Reshaping a Nanobody Against a Pentapeptide Repeat Protein

The target was a pentapeptide repeat-containing protein, or possibly one domain of it, from an unclassified Thermosynechococcus. The site lay in loops near the C-terminal end of the chain, where leucines and a phenylalanine are interspersed with polar residues and prolines.

Target sequence: MRQLLETRQCPNCDLRGANLMDANLFKANLAGANLEGAYLAGANLFGANLERANLNRASLYLAILVNANLAGAQLVGTRLTLTNLVNANLSGANLENAVMKGANMIDVDLTAANLKGADLDRANLSGANLRQTIFDRPPSP

Starting nanobody sequence: QVQLQESGGGLVQAGGSLRLSCAASGSTVSTSIMTWYRQAPGKQREWVATMTSSGTINYASSVEGRFTLSRDNAKNTVYLQMNSLKPEDTAVYYCNLKRGKDSYWGQGTQVTVSS

Here is the predicted structure of the unmutated complex.
Amino acid sequence: MRQLLETRQCPNCDLRGANLMDANLFKANLAGANLEGAYLAGANLFGANLERANLNRASLYLAILVNANLAGAQLVGTRLTLTNLVNANLSGANLENAVMKGANMIDVDLTAANLKGADLDRANLSGANLRQTIFDRPPSP
Amino acid sequence: QVQLQESGGGLVQAGGSLRLSCAASGSTVSTSIMTWYRQAPGKQREWVATMTSSGTINYASSVEGRFTLSRDNAKNTVYLQMNSLKPEDTAVYYCNLKRGKDSYWGQGTQVTVSS
Repeated sequence: MRQLLETRQCPNCDLRGANLMDANLFKANLAGANLEGAYLAGANLFGANLERANLNRASLYLAILVNANLAGAQLVGTRLTLTNLVNANLSGANLENAVMKGANMIDVDLTAANLKGADLDRANLSGANLRQTIFDRPPSP
Repeated sequence: QVQLQESGGGLVQAGGSLRLSCAASGSTVSTSIMTWYRQAPGKQREWVATMTSSGTINYASSVEGRFTLSRDNAKNTVYLQMNSLKPEDTAVYYCNLKRGKDSYWGQGTQVTVSS
């Protein structure tokens, strides 16, 4: 944790359950980091690299993820209520059962993302790329 | 109770056109994410096109330029206009409505394109 807050460089770090509420993580390198269950409410992650990071069950309530790279990230059951994701890259991300109530997802890239069971109530998806996005599993024949 | 009724399928010669409809009750298409899928015999279900509540539309590359997704909010219905049909478009076509966490499916409508 100290390395991340001082340098904004923590690729592949173990940050499970870390308290990062309101942290300044502007353009931080968190590629491949394990943030499972981390508390990121109100954190500034503008332009951060979270490619392939594990954010399962993390809280990102009111976090800023504008221009963030979340390609291939694991976001299962993640709380993204009122999160600002404008222009974020979520291509290939696993958002199964994520809570995205009121999230700002203008121009987000959700190509091939898994949104099965995700709560998109009042989410703003204007301009989103939804090619091959999974919203639910089709019934088996 | 949300119900989706697909219609407009049938048999058509290659190069022909069909217009599929998905009429919804118990939920509003204009505030939902509306998606068409298709499933050919022996194949996995394939994504075709999605329209968001804001009207943003994405198409599968296999149908782009030939299929047009639209909606009529007064009739609470989405349409899939299918032009320049090919035998490989033969499938059961399914409509899906997603609002919040909830997802609903119709029973499907058969499209058969003869060569």

Residues are numbered sequentially along each chain, not by an antibody convention. All structures were computer-generated, and the effects on binding were predicted from them rather than measured. Each mutant was built from, and compared with, the best design so far, called the working design.

The first mutant was Lys101→Arg/Ser103→Tyr, in the binder's CDR3. Lys101 had rested against target Asp119, while Ser103 touched and hydrogen-bonded to target Asp136. Introducing the pair decreased the predicted affinity. No reliable bound structure emerged, so the new contacts were unknown. Arginine preserved the charge, but a tyrosine ring may have been too large for the serine's place.

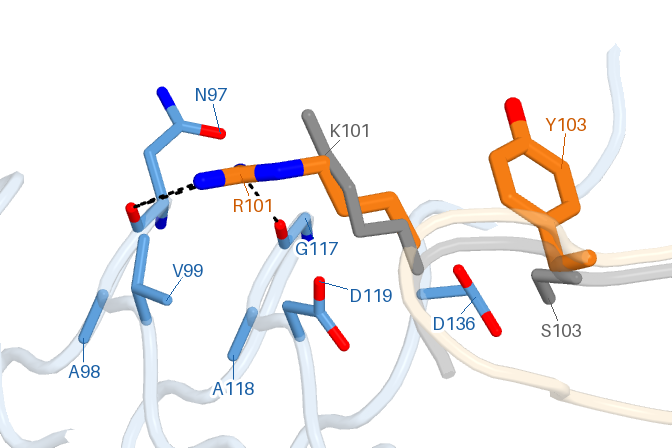
Lys101→Arg/Ser103→Tyr near target Asp119 and Asp136, with old side chains in gray, new ones in orange and target residues in blue. Dashes in these pictures mark polar contacts in a single prediction; only those that persist from model to model count as bonds in the text.

Gly100→Met/Ser103→Arg altered the same serine along with a CDR3 glycine whose backbone hydrogen-bonded to that of target Leu120. With these mutations in place, the binder was predicted to fall far short of the working design. Its position on the target was uncertain. Although arginine might seem a natural partner for Asp136, charge helps only if the side chain fits, and either enlargement could have been at fault.

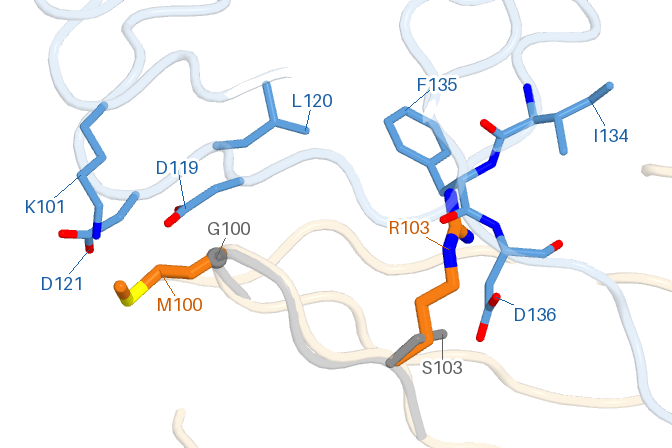
Gly100→Met/Ser103→Arg laid onto the working design's pose, near target Leu120 and Asp136.

Thr56→Ser/Ser103→Arg paired that arginine with a change in CDR2, where Thr56 lay against target Gly127 and hydrogen-bonded to its backbone. The prediction was a large reduction in binding, again without a trustworthy structure. Since threonine to serine removes only a methyl group, suspicion fell on Arg103, though it was not tested alone.

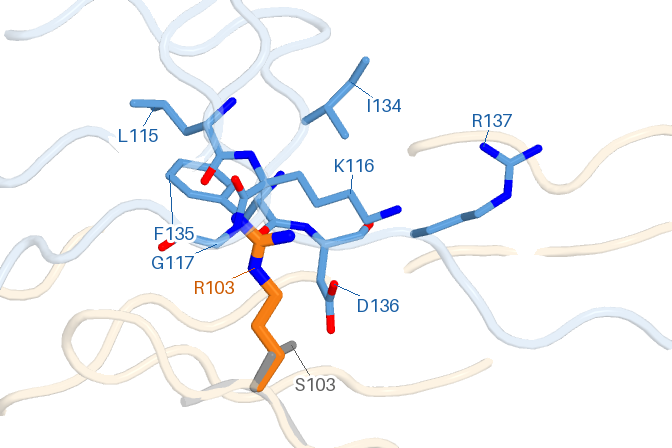
Ser103→Arg laid onto the working design's pose, near target Phe135, Asp136 and Arg137.

Gly100→Pro/Ser103→Asp replaced the binder's hydrogen-bonding partners for target Leu120 and Asp136. This mutant was expected to bind much less tightly than the working design. The model could not place it securely, but chemistry suggested two liabilities: proline restricts the backbone and lacks an amide hydrogen, and aspartate could repel Asp136.

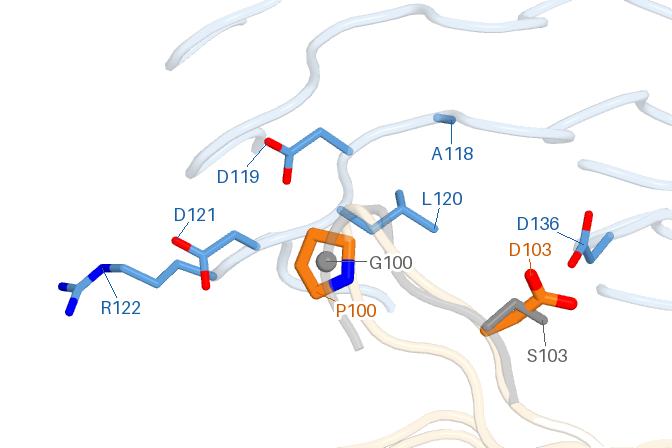
Gly100→Pro/Ser103→Asp laid onto the working design's pose, near target Asp119, Leu120 and Asp136.

Ile33→Arg/Ser103→Asn combined another replacement for the serine beside Asp136 with a mutation in CDR1, where Ile33 packed against target Phe135. The model estimated that binding was greatly diminished, and offered no dependable arrangement. Burying a charge against a hydrophobic surface is usually costly, although Asn103 may have shared the blame.

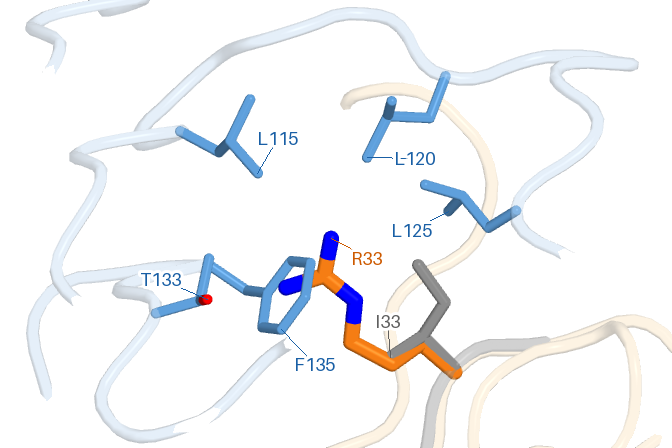
Ile33→Arg laid onto the working design's pose, near target Leu120, Leu125 and Phe135.

Ser54→Asn/Asn58→Phe changed two CDR2 residues. Ser54 had touched target Ser126, and Asn58 lay along target Leu130 and Arg131, hydrogen-bonding to the Leu130 backbone. Of the two designs, the working design was by far the better predicted binder. The mutant's contacts could not be established. A phenylalanine side chain cannot make the asparagine's hydrogen bond, which offered one possible explanation.

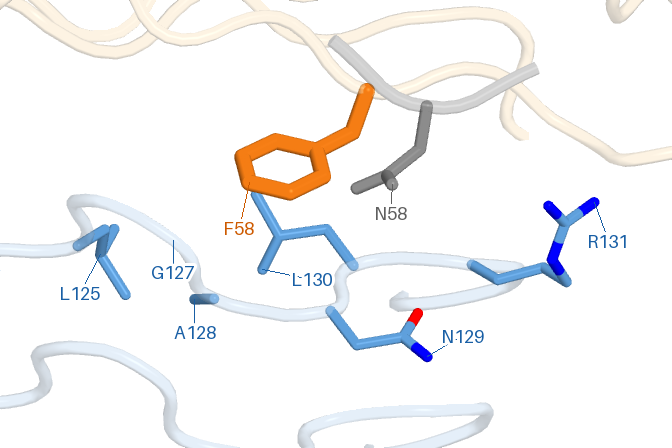
Asn58→Phe beside target Asn129, Leu130 and Arg131.

In Tyr59→Lys/Gly100→Asn, both original residues had formed hydrogen bonds through their backbones, CDR2 Tyr59 with target Arg131 and Gly100 with target Leu120. Introducing these mutations lowered the predicted affinity, and left the binding geometry in doubt. Backbone bonds can survive a substitution, so the cause may have been altered loop shape, or a lysine too close to the positive Arg131.

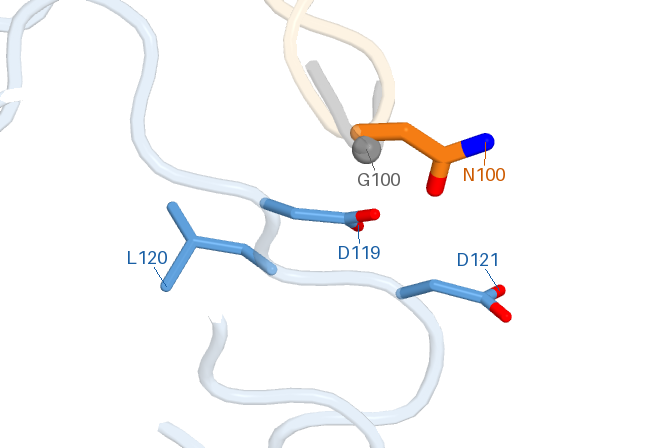
Gly100→Asn beside target Asp119, Leu120 and Asp121.

Ile33→Val removed one carbon from the CDR1 side chain that met target Phe135. With valine in place, the binder underperformed the working design in the prediction. No firm structure was obtained, but a loss from so conservative a change suggested that the full reach of isoleucine mattered.

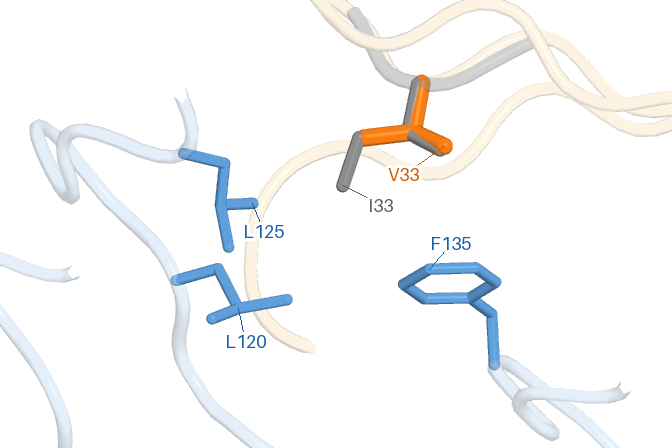
Ile33→Val laid onto the working design's pose, near target Leu120, Leu125 and Phe135.

Asn58→Val put a small branched hydrocarbon in place of the amide bonded to the target's Leu130 backbone. The prediction was reduced binding, with no convincing placement. Valine probably left that backbone group without a polar partner.

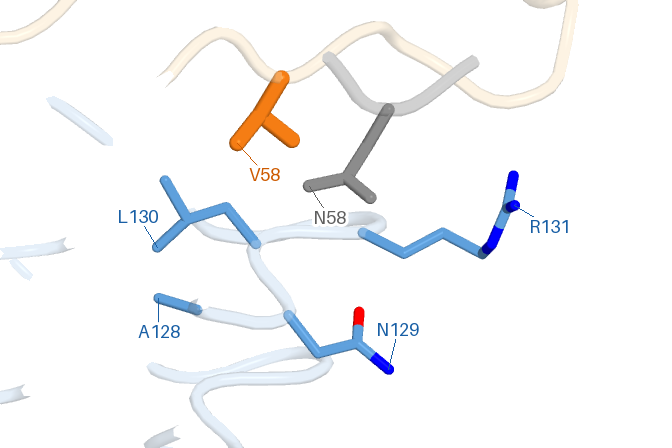
Asn58→Val beside target Ala128, Asn129, Leu130 and Arg131.

Asn58→Leu replaced the same amide, next to target Leu130 and Arg131, with a nonpolar group of similar shape. This mutant was expected to bind less tightly than the working design, and its contacts too were unresolved. Taken with the valine result, this suggested that position 58 needed hydrogen bonding as well as a suitable size.

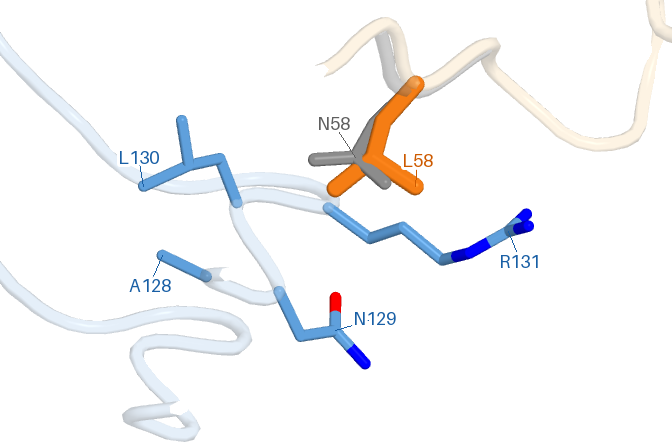
Asn58→Leu laid onto the working design's pose, near target Asn129, Leu130 and Arg131.

Gly100→Leu added a side chain where the binder's backbone met that of target Leu120. The model estimated that it diminished binding, though it settled on no clear structure. This single mutation implicated position 100 directly. Glycine may have permitted a close approach, or a backbone bend, that larger residues could not.

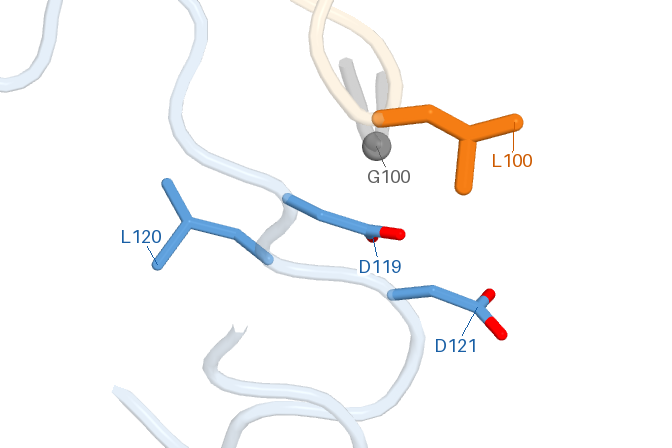
Gly100→Leu beside target Asp119, Leu120 and Asp121.

Thr35→Leu/Thr52→Val exchanged two threonines for hydrophobic residues. Thr35 in CDR1 had only grazed target Phe135, and Thr52 in CDR2 made marginal contact with target Leu125 and Leu130. Of the two designs, the mutant was by far the better predicted binder, and it became the working design. Leu35 now packed against Phe135, and Val52 against Leu125. Replacing hydroxyl-bearing side chains with hydrocarbon probably completed a hydrophobic patch, although the two contributions could not be separated.

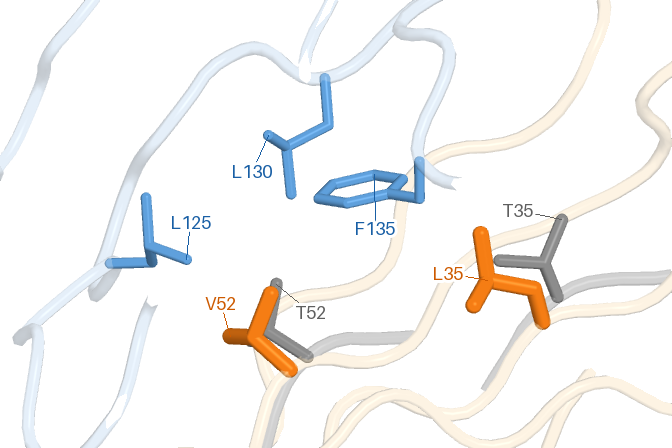
Thr35→Leu/Thr52→Val with target Leu125, Leu130 and Phe135.

On this new background, Gly100→Trp/Ser103→Arg enlarged the two CDR3 residues bonded to target Leu120 and Asp136. Introducing them sharply decreased the predicted affinity, and no credible complex resulted. The added hydrophobic packing elsewhere apparently could not compensate for so much bulk in this loop.

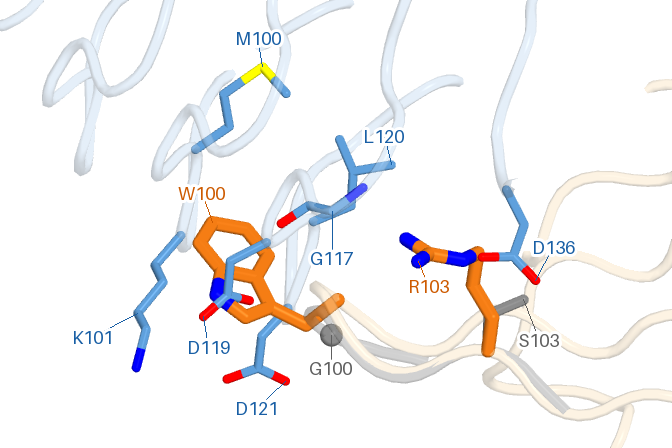
Gly100→Trp/Ser103→Arg laid onto the working design's pose, near target Asp119, Leu120 and Asp136.

Ser54→Gln lengthened the CDR2 residue that touched target Ser126. With glutamine in place, the binder was predicted to outperform the working design, and the mutation was retained. Gln54 hydrogen-bonded to the backbones of target Ala123 and Leu125 and lay against Asn124 and Ser126. Its longer arm seemed to carry an amide to backbone groups that serine could not reach. The shorter asparagine had been tried only alongside Asn58→Phe, so it gave no clean comparison.

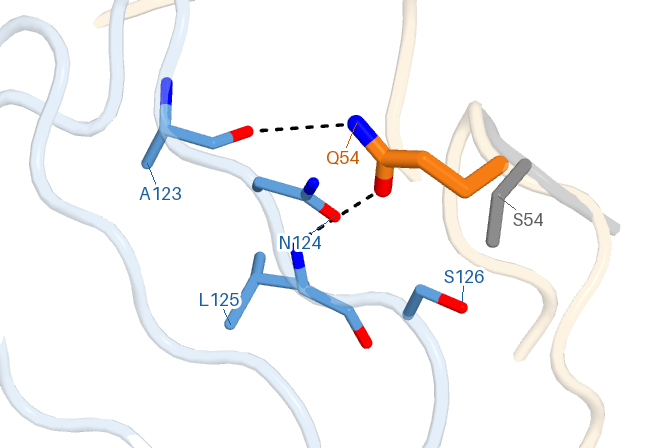
Ser54→Gln with target Ala123, Asn124, Leu125 and Ser126.

Gln54→Thr put a short hydroxyl-bearing residue in place of the glutamine bonded to target Ala123 and Leu125. The prediction was weaker binding, so glutamine stayed. Thr54 made a hydrogen bond to target Ser126 but gave up both backbone bonds and the packing, supporting the inference that reach mattered here.

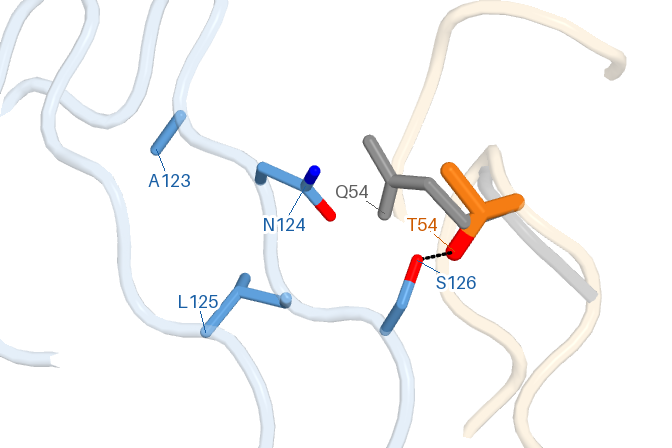
Gln54→Thr with target Ala123, Asn124, Leu125 and Ser126.

Thr56→Asn altered the CDR2 residue that packed against and hydrogen-bonded to target Gly127. This mutant was expected to bind less tightly than the working design, and was set aside. Yet Asn56 bonded to the backbones of target Leu125, Gly127 and Ala128, and binder Val52 gained contact with target Leu130. Against this, the packing on Gly127 disappeared, and binder Asn58 lost a backbone bond to Ala128 that it had made in the working design. The two asparagines may have competed, but the contacts did not fully explain the result.

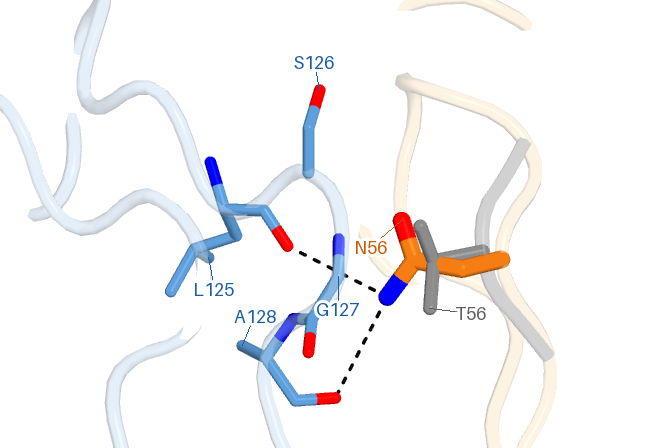
Thr56→Asn with target Leu125, Gly127 and Ala128.

Lys98→Tyr changed a CDR3 residue that hydrogen-bonded to the backbone of target Ala118 and touched Phe135. The model estimated that it boosted binding, and it was carried forward. Tyr98 bonded to the backbones of target Leu115 and Ala118 while packing against Leu120 and Phe135. Tyrosine probably suited this mixed environment because its ring could cover hydrophobic side chains while its hydroxyl met the backbone, with no charge to bury.

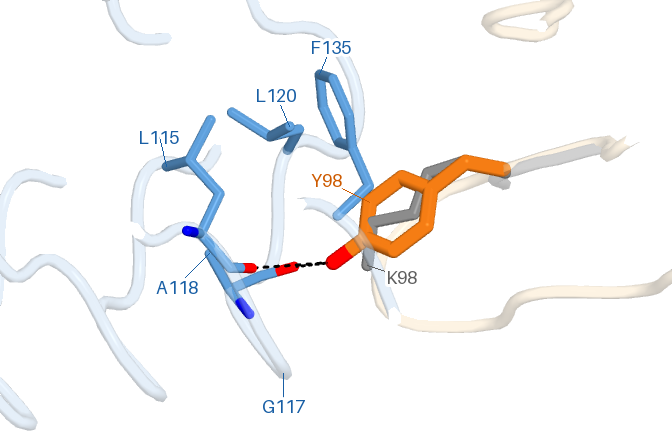
Lys98→Tyr with target Leu115, Ala118, Leu120 and Phe135.

The best design overall was therefore Thr35→Leu/Thr52→Val/Ser54→Gln/Lys98→Tyr. It was predicted to bind far better than the starting nanobody, and its interface was modelled with confidence.

Final sequence: QVQLQESGGGLVQAGGSLRLSCAASGSTVSTSIMLWYRQAPGKQREWVATMVSQGTINYASSVEGRFTLSRDNAKNTVYLQMNSLKPEDTAVYYCNLYRGKDSYWGQGTQVTVSS

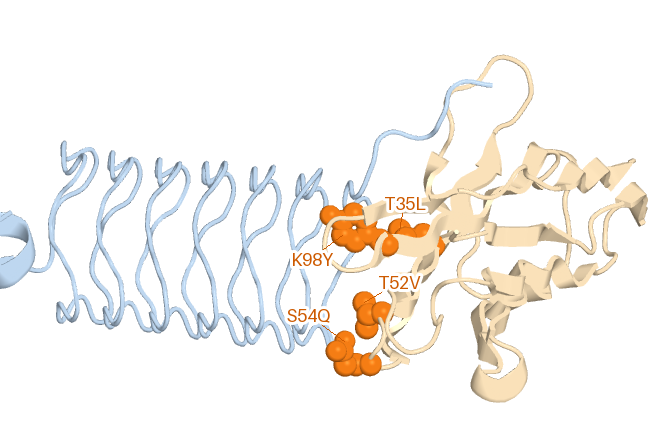
The final complex, with the target in pale blue, the binder in pale orange and side chains that differ from the start as orange spheres.

For this target, the predictions favored hydrophobic cover for Leu120, Leu125 and Phe135, supplied by binder Ile33, Leu35, Val52 and Tyr98. Around that patch they favored polar groups able to reach the target's backbone: the hydroxyl of Tyr98, a long amide at 54, threonine at 56 and asparagine at 58. The binder's framework completed the modelled interface, though it was never varied. Arg45 and Trp105 lay against target Pro138 and Pro139, Trp47 against Arg131 and Gln132, and Glu64 formed a salt bridge with Arg131.

The predictions argued against shortening Ile33 or Gln54, placing a nonpolar residue at 58, or adding a side chain at Gly100. They also favored keeping Ser103 beside target Asp136, although it was only ever replaced in double mutants. Additional hydrogen bonds were no guarantee of a predicted gain, as asparagine at 56 showed when its new bonds came with the loss of a neighbor's.